The starting design is a 72-residue minibinder that lays two helices against a bacterial RNase H type-1 domain-containing protein.

Target sequence: MAPDLIIYTDGAARGNPGPAASGFVVFSANNRIYEESKYLEVATNNIAEHTAVLMALEWLQKNFANQRKIIFFNIDSLLVVRQLNGDFKVKSLKILEVVKKSKSLEKELGLDIRFNHIPREENADADTLVNRELDEQLQSLENE

Starting binder sequence: QSEKELRDFYKELYDDAQEIAQERVETPEHLIIAKDFLKDYKEIMKQLPSNEAMQKAFSELIDKFEKEIEEQ

Modelled complex:
């Protein structure tokens, strides 16, 4: 079944943990219709990736809540996908907080949301967006 | 198929944990964050189907990291 939207998410840190950013890109019928990124200060790769998913869910809440749509989240971290699907007990308070927010939003949205693992080379748009955010923030800090 | 996927997942967990453990800690905040996430990775490894070699390698990595932190 073809999705109504495909959302690519990514998070990255320069150091793990280190300066980090999150981002997502939204496609409808092969057209990029939205993108957003956010600098996180210090985080791990895992938190940055989860934060990207939460950001996209918040965007869906504002724009698509209570619609009967199929949404694919394409994520290049298998760990993140399995944590979102509830395959593991999460004990870190930081991860648990973000995952709980994401699952609460997912439940409230009434959308058919599916989290898919994809190869990293298929996530270039989100990767570029996140690295651009990091480059801009780190350059800004250096000039200050 | 399923075995390959599990092996790839174990490798992903180990590589990420290794990066966290080997990252040069620049601030006390980074250290706290790293310890917190390695604790979760350790717990995740316990919940996976048994792979003795990978679990041993992972446990040794975490133990080494924790000992190095205590010696700071």
């Amino acid at each position: 079944m073809a999705p109504d939207l495909i959302i690519y998410t990514d998070g990255a840190a320069r150091g793990n943990p280190g300066p980090a950013a999150s981002g997502f890109v939204v496609f409808s019928a092969n057209n990029r219709i939205y993108e957003e990124s956010k600098y996180l200060e210090v985080a791990t790769n895992n938190i940055a990736e989860h934060t990207a998913v939460l950001m996209a869910l918040e965007w869906l809440q504002k724009n698509f809540a209570n619609q009967r749509k199929i949404i694919f989240f394409n994520i290049d971290s298998l760990l993140v996908v399995r944590q979102l699907n509830g395959d593991f007990k999460v004990k870190s308070l930081k991860i648990l907080e973000v995952v709980k927010k994401s699952k609460s939003l997912e439940k409230e949205l009434g959308l058919d949301i599916r989290f898919n693992h994809i190869p990293r080379e298929e996530n270039a748009d989100a990767d570029t967006l996140v690295n651009r955010e990091l480059d801009e923030q780190l350059q800004s800090l250096e000039n200050e | 198929q399923s075995e390959k996927e599990l092996r790839d997942f174990y490798k992903e967990l180990y590589d990420d944990a290794q990066e966290i453990a080997q990252e040069r800690v620049e601030t006390p905040e980074h250290l706290i964050i790293a310890k917190d996430f390695l604790k979760d990775y350790k717990e995740i490894m316990k919940q996976l189907p048994s792979n003795e070699a990978m679990q041993k390698a992972f446990s040794e990595l975490i133990d080494k990291f924790e000992k190095e932190i205590e010696e700071q």

On the first helix, binder F9 and L13 meet a largely hydrophobic patch around target L79, while binder D16, E19, I20 and the loop residue E23 gather around target N16. The second helix runs from target P17 past T44 and S92 to F88. Every structure and outcome here is computed, and none is measured.

Each candidate changes the binder and is compared with the reference, the best design so far.

## Candidate 1

Problem: How does predicted binding shift, if at all, with I20->N/E23->S?

Solution: It shifts sharply downward. Binder I20 and E23 both lean on target N16, with E23 also reaching target G15, and the candidate cannot be placed reliably. Losing that cover may be the cause, though neither change is isolated.

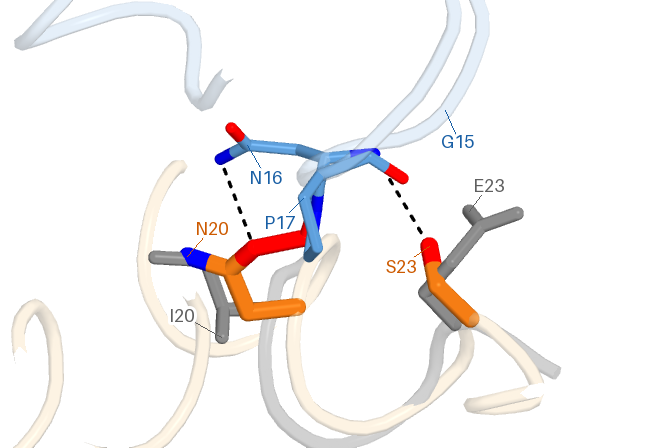
I20->N/E23->S beside target G15, N16 and P17, with old side chains gray, new ones orange and target residues blue. In every panel, a dashed line is a polar contact in that particular model; the text counts only contacts that most of the models share.

## Candidate 2

Problem: Is modelled complex formation favoured or disfavoured by F37->I/I44->Y?

Solution: Strongly disfavoured. In the reference, binder F37 lies against target T44, N46, I47 and I95, and binder I44 against target F88. No convincing arrangement remains, perhaps because branched isoleucine or bulky tyrosine fits poorly.

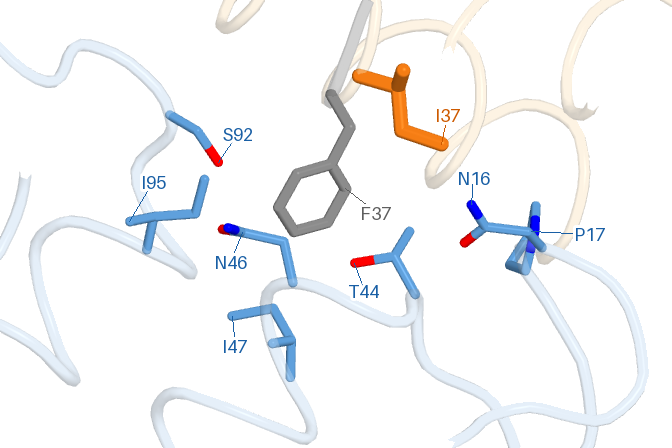
F37->I overlaid on the reference pose, near target T44, N46, I47 and I95.

## Candidate 3

Problem: Is predicted binding diminished by F37->N/K39->E?

Solution: No; it is greatly enhanced, and this becomes the reference. Binder N37 trades the ring's broad contact for hydrogen bonds to target T44 and N46, polar partners suited to an amide. Binder E39 reaches target K91, whereas K39 has no lasting partner and may be repelled by it. Either change could supply the gain.

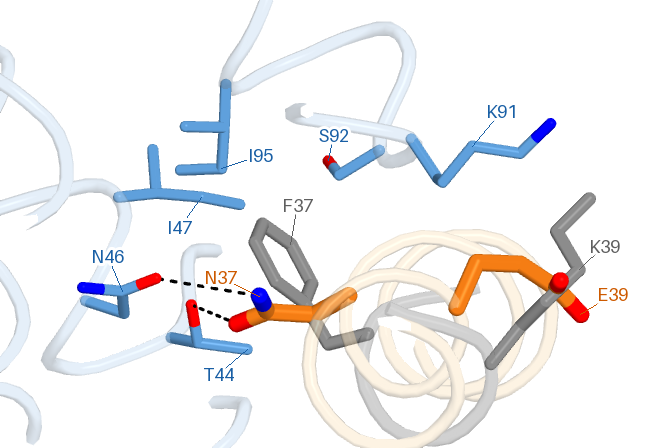
F37->N/K39->E with target T44, N46 and K91.

## Candidate 4

Problem: Which way, if any, does D40->K/I44->K shift computed binding?

Solution: Far downward, leaving no dependable bound structure. Binder D40 hydrogen-bonds to target Q83 and the backbone of target K91 and S92, while binder I44 covers target F88. Lysines cannot accept such bonds, and they bring positive charge near target K91, a plausible double penalty.

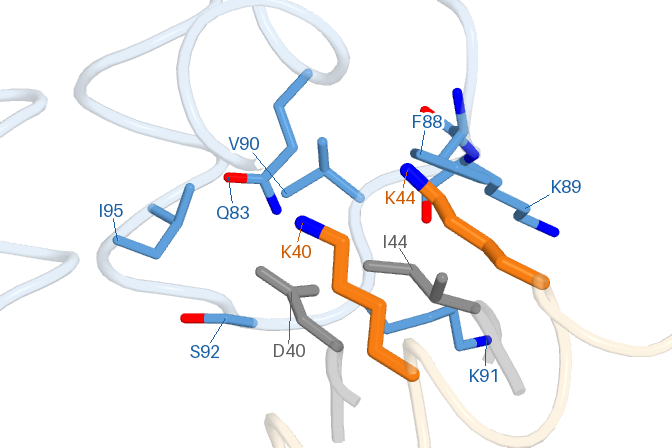
D40->K/I44->K overlaid on the reference pose, near target F88, K91 and S92.

## Candidate 5

Problem: Is N37->Y expected to favour or disfavour complex formation?

Solution: To disfavour it heavily. The amide that bonds to target T44 and N46 is gone, and placement becomes uncertain. Since the starting design accommodates phenylalanine here, ring size alone seems an incomplete explanation; the added hydroxyl may lack room.

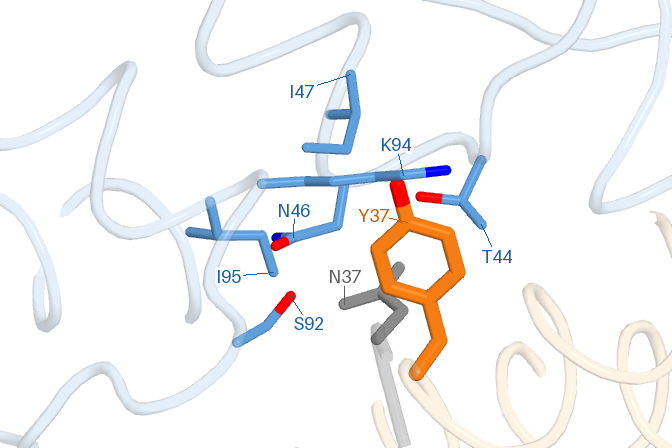
N37->Y among target T44, N46, I47 and I95.

## Candidate 6

Problem: Is modelled binding diminished in the D36->E/I44->T candidate?

Solution: Yes, severely, with no trustworthy fit. Binder D36 hydrogen-bonds to target S92 and the backbone of target L93 and K94. Longer glutamate may overshoot these partners, while threonine offers target F88 less hydrophobic surface.

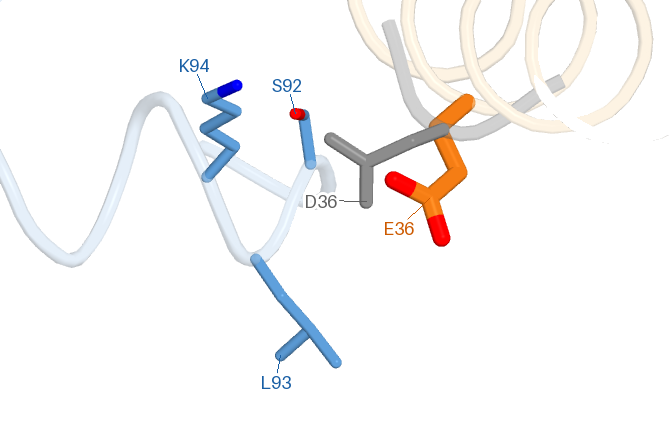
D36->E beside target S92, L93 and K94.

## Candidate 7

Problem: How does predicted binding shift, if at all, with L13->R/A34->S?

Solution: It shifts steeply downward. Binder L13 rests on target L79 and binder A34 on target P17, but the candidate finds no clear seat. Both changes put polar groups against nonpolar partners, a likely mismatch.

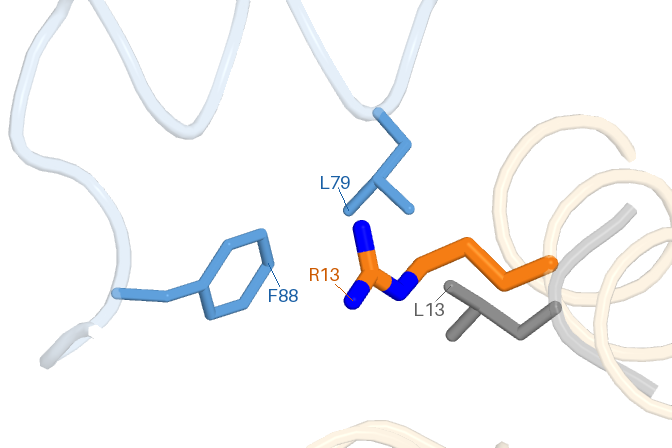
L13->R overlaid on the reference pose, near target L79 and F88.

## Candidate 8

Problem: Is computed complex formation favoured or disfavoured by D16->V/A34->L?

Solution: Strongly disfavoured. Binder position 16 only grazes the target before and after, and binder L34 still meets target P17. Despite new polar contacts elsewhere, binder E19 loses its bond to target N16, and binder H30 leaves target V42. Leucine may wedge this region apart, although valine could contribute.

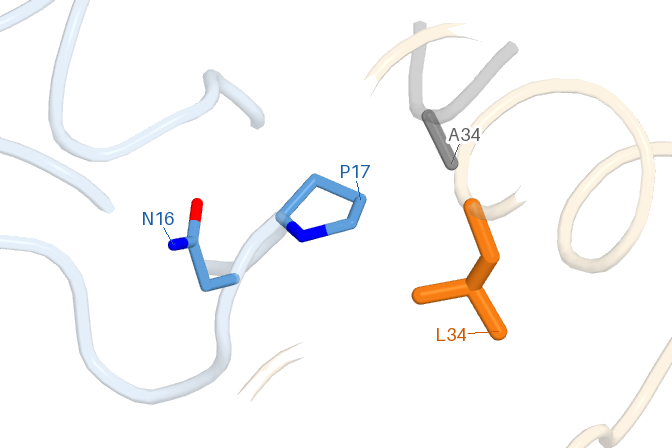
A34->L beside target N16 and P17.

## Candidate 9

Problem: Is binding expected to diminish with D36->N/D40->Y?

Solution: Yes, greatly, and no credible complex emerges. Both aspartates hydrogen-bond to the backbone around target S92. Removing their charges and inserting a large ring probably disrupts that network.

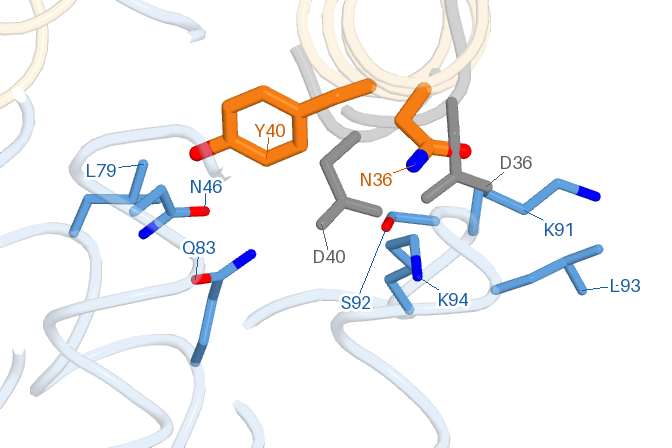
D36->N/D40->Y overlaid on the reference pose, near target Q83, K91, S92 and L93.

## Candidate 10

Problem: Does E23->T shift modelled binding, and in which direction?

Solution: It shifts upward, and T23 joins the reference. Threonine keeps the contacts with target G15 and N16, including a backbone hydrogen bond, but leaves target P17. Farther away, binder E12 gains contacts with target S77, L78 and L79. The shorter side chain may let the first helix settle better.

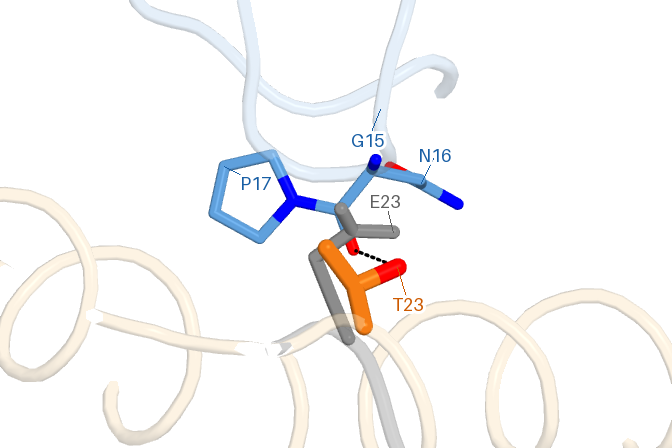
E23->T beside target G15, N16 and P17.

## Candidate 11

Problem: Is predicted complex formation favoured or disfavoured by I20->S?

Solution: Disfavoured. Serine keeps isoleucine's contact with target N16 and adds hydrogen bonds to it, yet binder E19 loses its own bond there and binder H30 leaves target P17. The new bonds apparently fail to repay these losses and the reduced nonpolar cover.

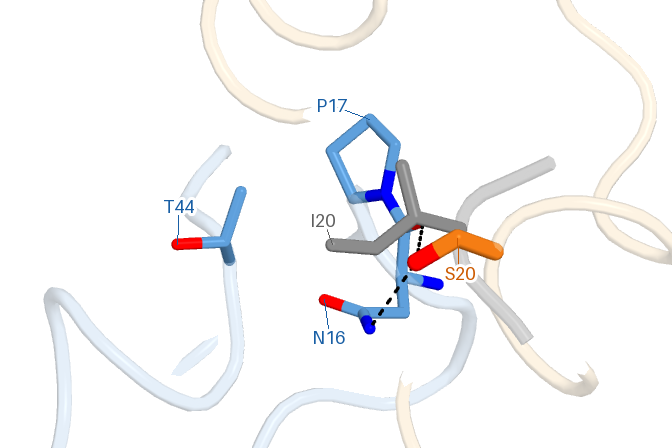
I20->S near target N16, P17 and T44.

## Candidate 12

Problem: Is computed binding diminished by I44->N/Q47->L?

Solution: Yes, markedly. Binder Q47 contacts target F88 and bonds to the backbone of target K89, whereas leucine merely brushes K89. Binder N44 takes over that bond and still meets target F88, so poorer nonpolar cover of the ring is a possible cause.

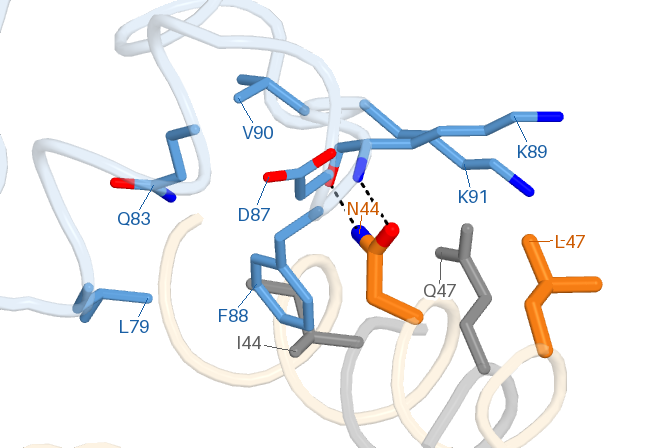
I44->N/Q47->L beside target F88 and K89.

## Candidate 13

Problem: How does predicted binding shift, if at all, with E19->Q/D40->E?

Solution: It shifts upward, and both changes enter the reference. Binder Q19 preserves the bonds to target N16 and N45. Binder E40 keeps the backbone bonds to target K91 and S92, giving up target Q83 and reaching target V90. Binder E39 also gains a salt bridge with target K91. The longer acid may suit this loop, but the credit cannot be divided.

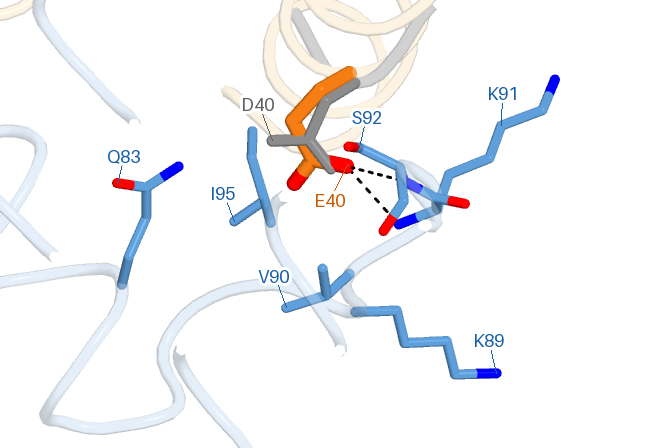
D40->E with target Q83, V90, K91 and S92.

## Candidate 14

Problem: Is modelled complex formation favoured or disfavoured by L6->I/H30->I?

Solution: Neither; it is essentially unaffected, and the reference stays. Binder position 6 has no persistent partner in either form. Binder H30 lies against target P17, while isoleucine only skims target P17 and V42, suggesting that the histidine contributes little.

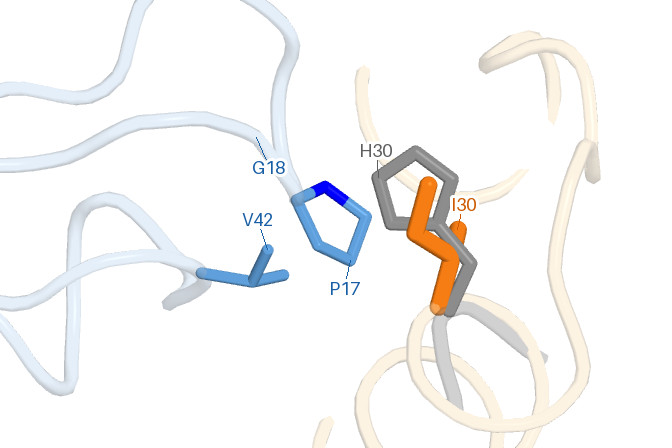
H30->I near target P17, G18 and V42.

## Candidate 15

Problem: Is predicted binding diminished in the H30->I/I33->L candidate?

Solution: Yes, diminished. Both positions keep their partners, target P17 for binder residue 30 and target P17, V42 and K94 for residue 33, so their contacts do not explain the drop. Since H30->I is tolerated in the previous pairing, leucine's different shape is the likelier cause, though unproven.

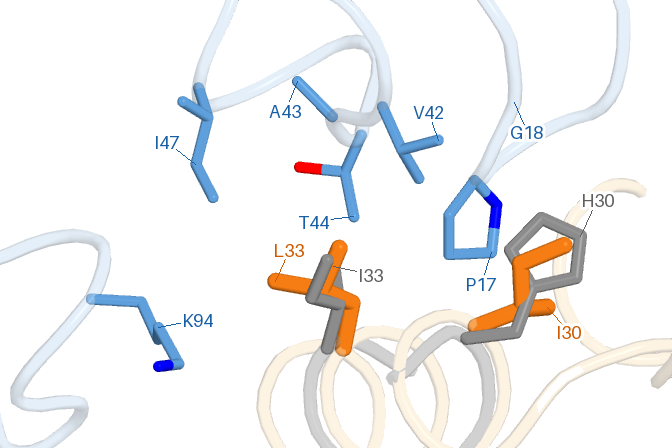
H30->I/I33->L near target P17, V42 and K94.

## Candidate 16

Problem: Which way, if any, does D8->E/F9->L shift computed binding?

Solution: It doesn't shift appreciably, and the reference stays. Unlike D8, binder E8 reaches target L78 and hydrogen-bonds to target H117. Binder L9 retains target L78, L79 and F88 but loses target R82. The effects may cancel, or both may be small.

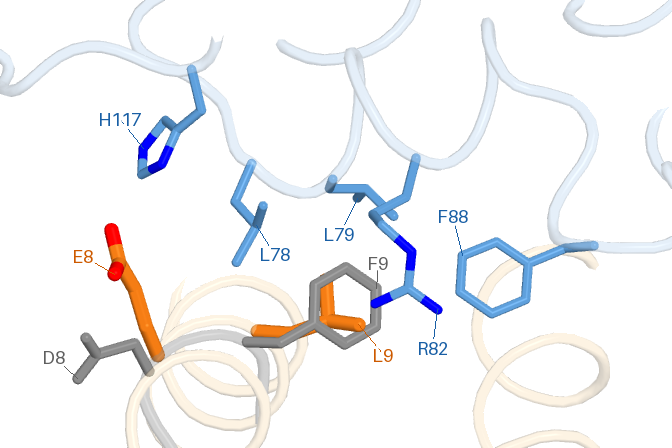
D8->E/F9->L with target L78, L79, R82, F88 and H117.

## The resulting design

The best design is candidate 13, which carries E19->Q/E23->T/F37->N/K39->E/D40->E. It is predicted to bind far better than the start, with a confidently modelled interface.

Final binder sequence: QSEKELRDFYKELYDDAQQIAQTRVETPEHLIIAKDNLEEYKEIMKQLPSNEAMQKAFSELIDKFEKEIEEQ

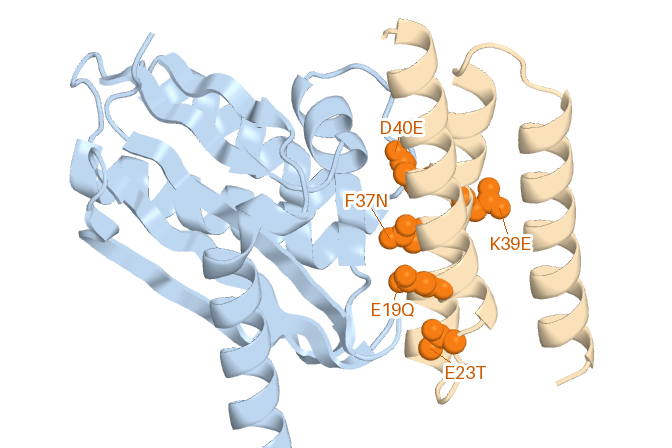
The whole final complex, with the target pale blue, the binder pale orange and side chains that differ from the start as orange spheres.

## What this target wants

The predictions favour a polar centre on the binder's second helix: asparagine at 37 facing target T44, aspartate at 36 and glutamate at 40 bonding to the backbone around target S92, and glutamate at 39 beside target K91.

Around it they favour nonpolar contact, with binder F9 (or possibly leucine) and L13 at target L79, binder I44 at target F88, and binder I33 and the small A34 at target P17. Binder I20 and T23 cover target N16, while binder Q19 and Q47 add hydrogen bonds at either end.

They disfavour tyrosine at binder position 37 and serine at 20, each tested alone. Paired changes also argue, less specifically, against removing the acids at 36 and 40, adding charge at 13, enlarging 34 or making 44 polar. An extra hydrogen bond does not necessarily improve predicted binding when it costs nonpolar cover.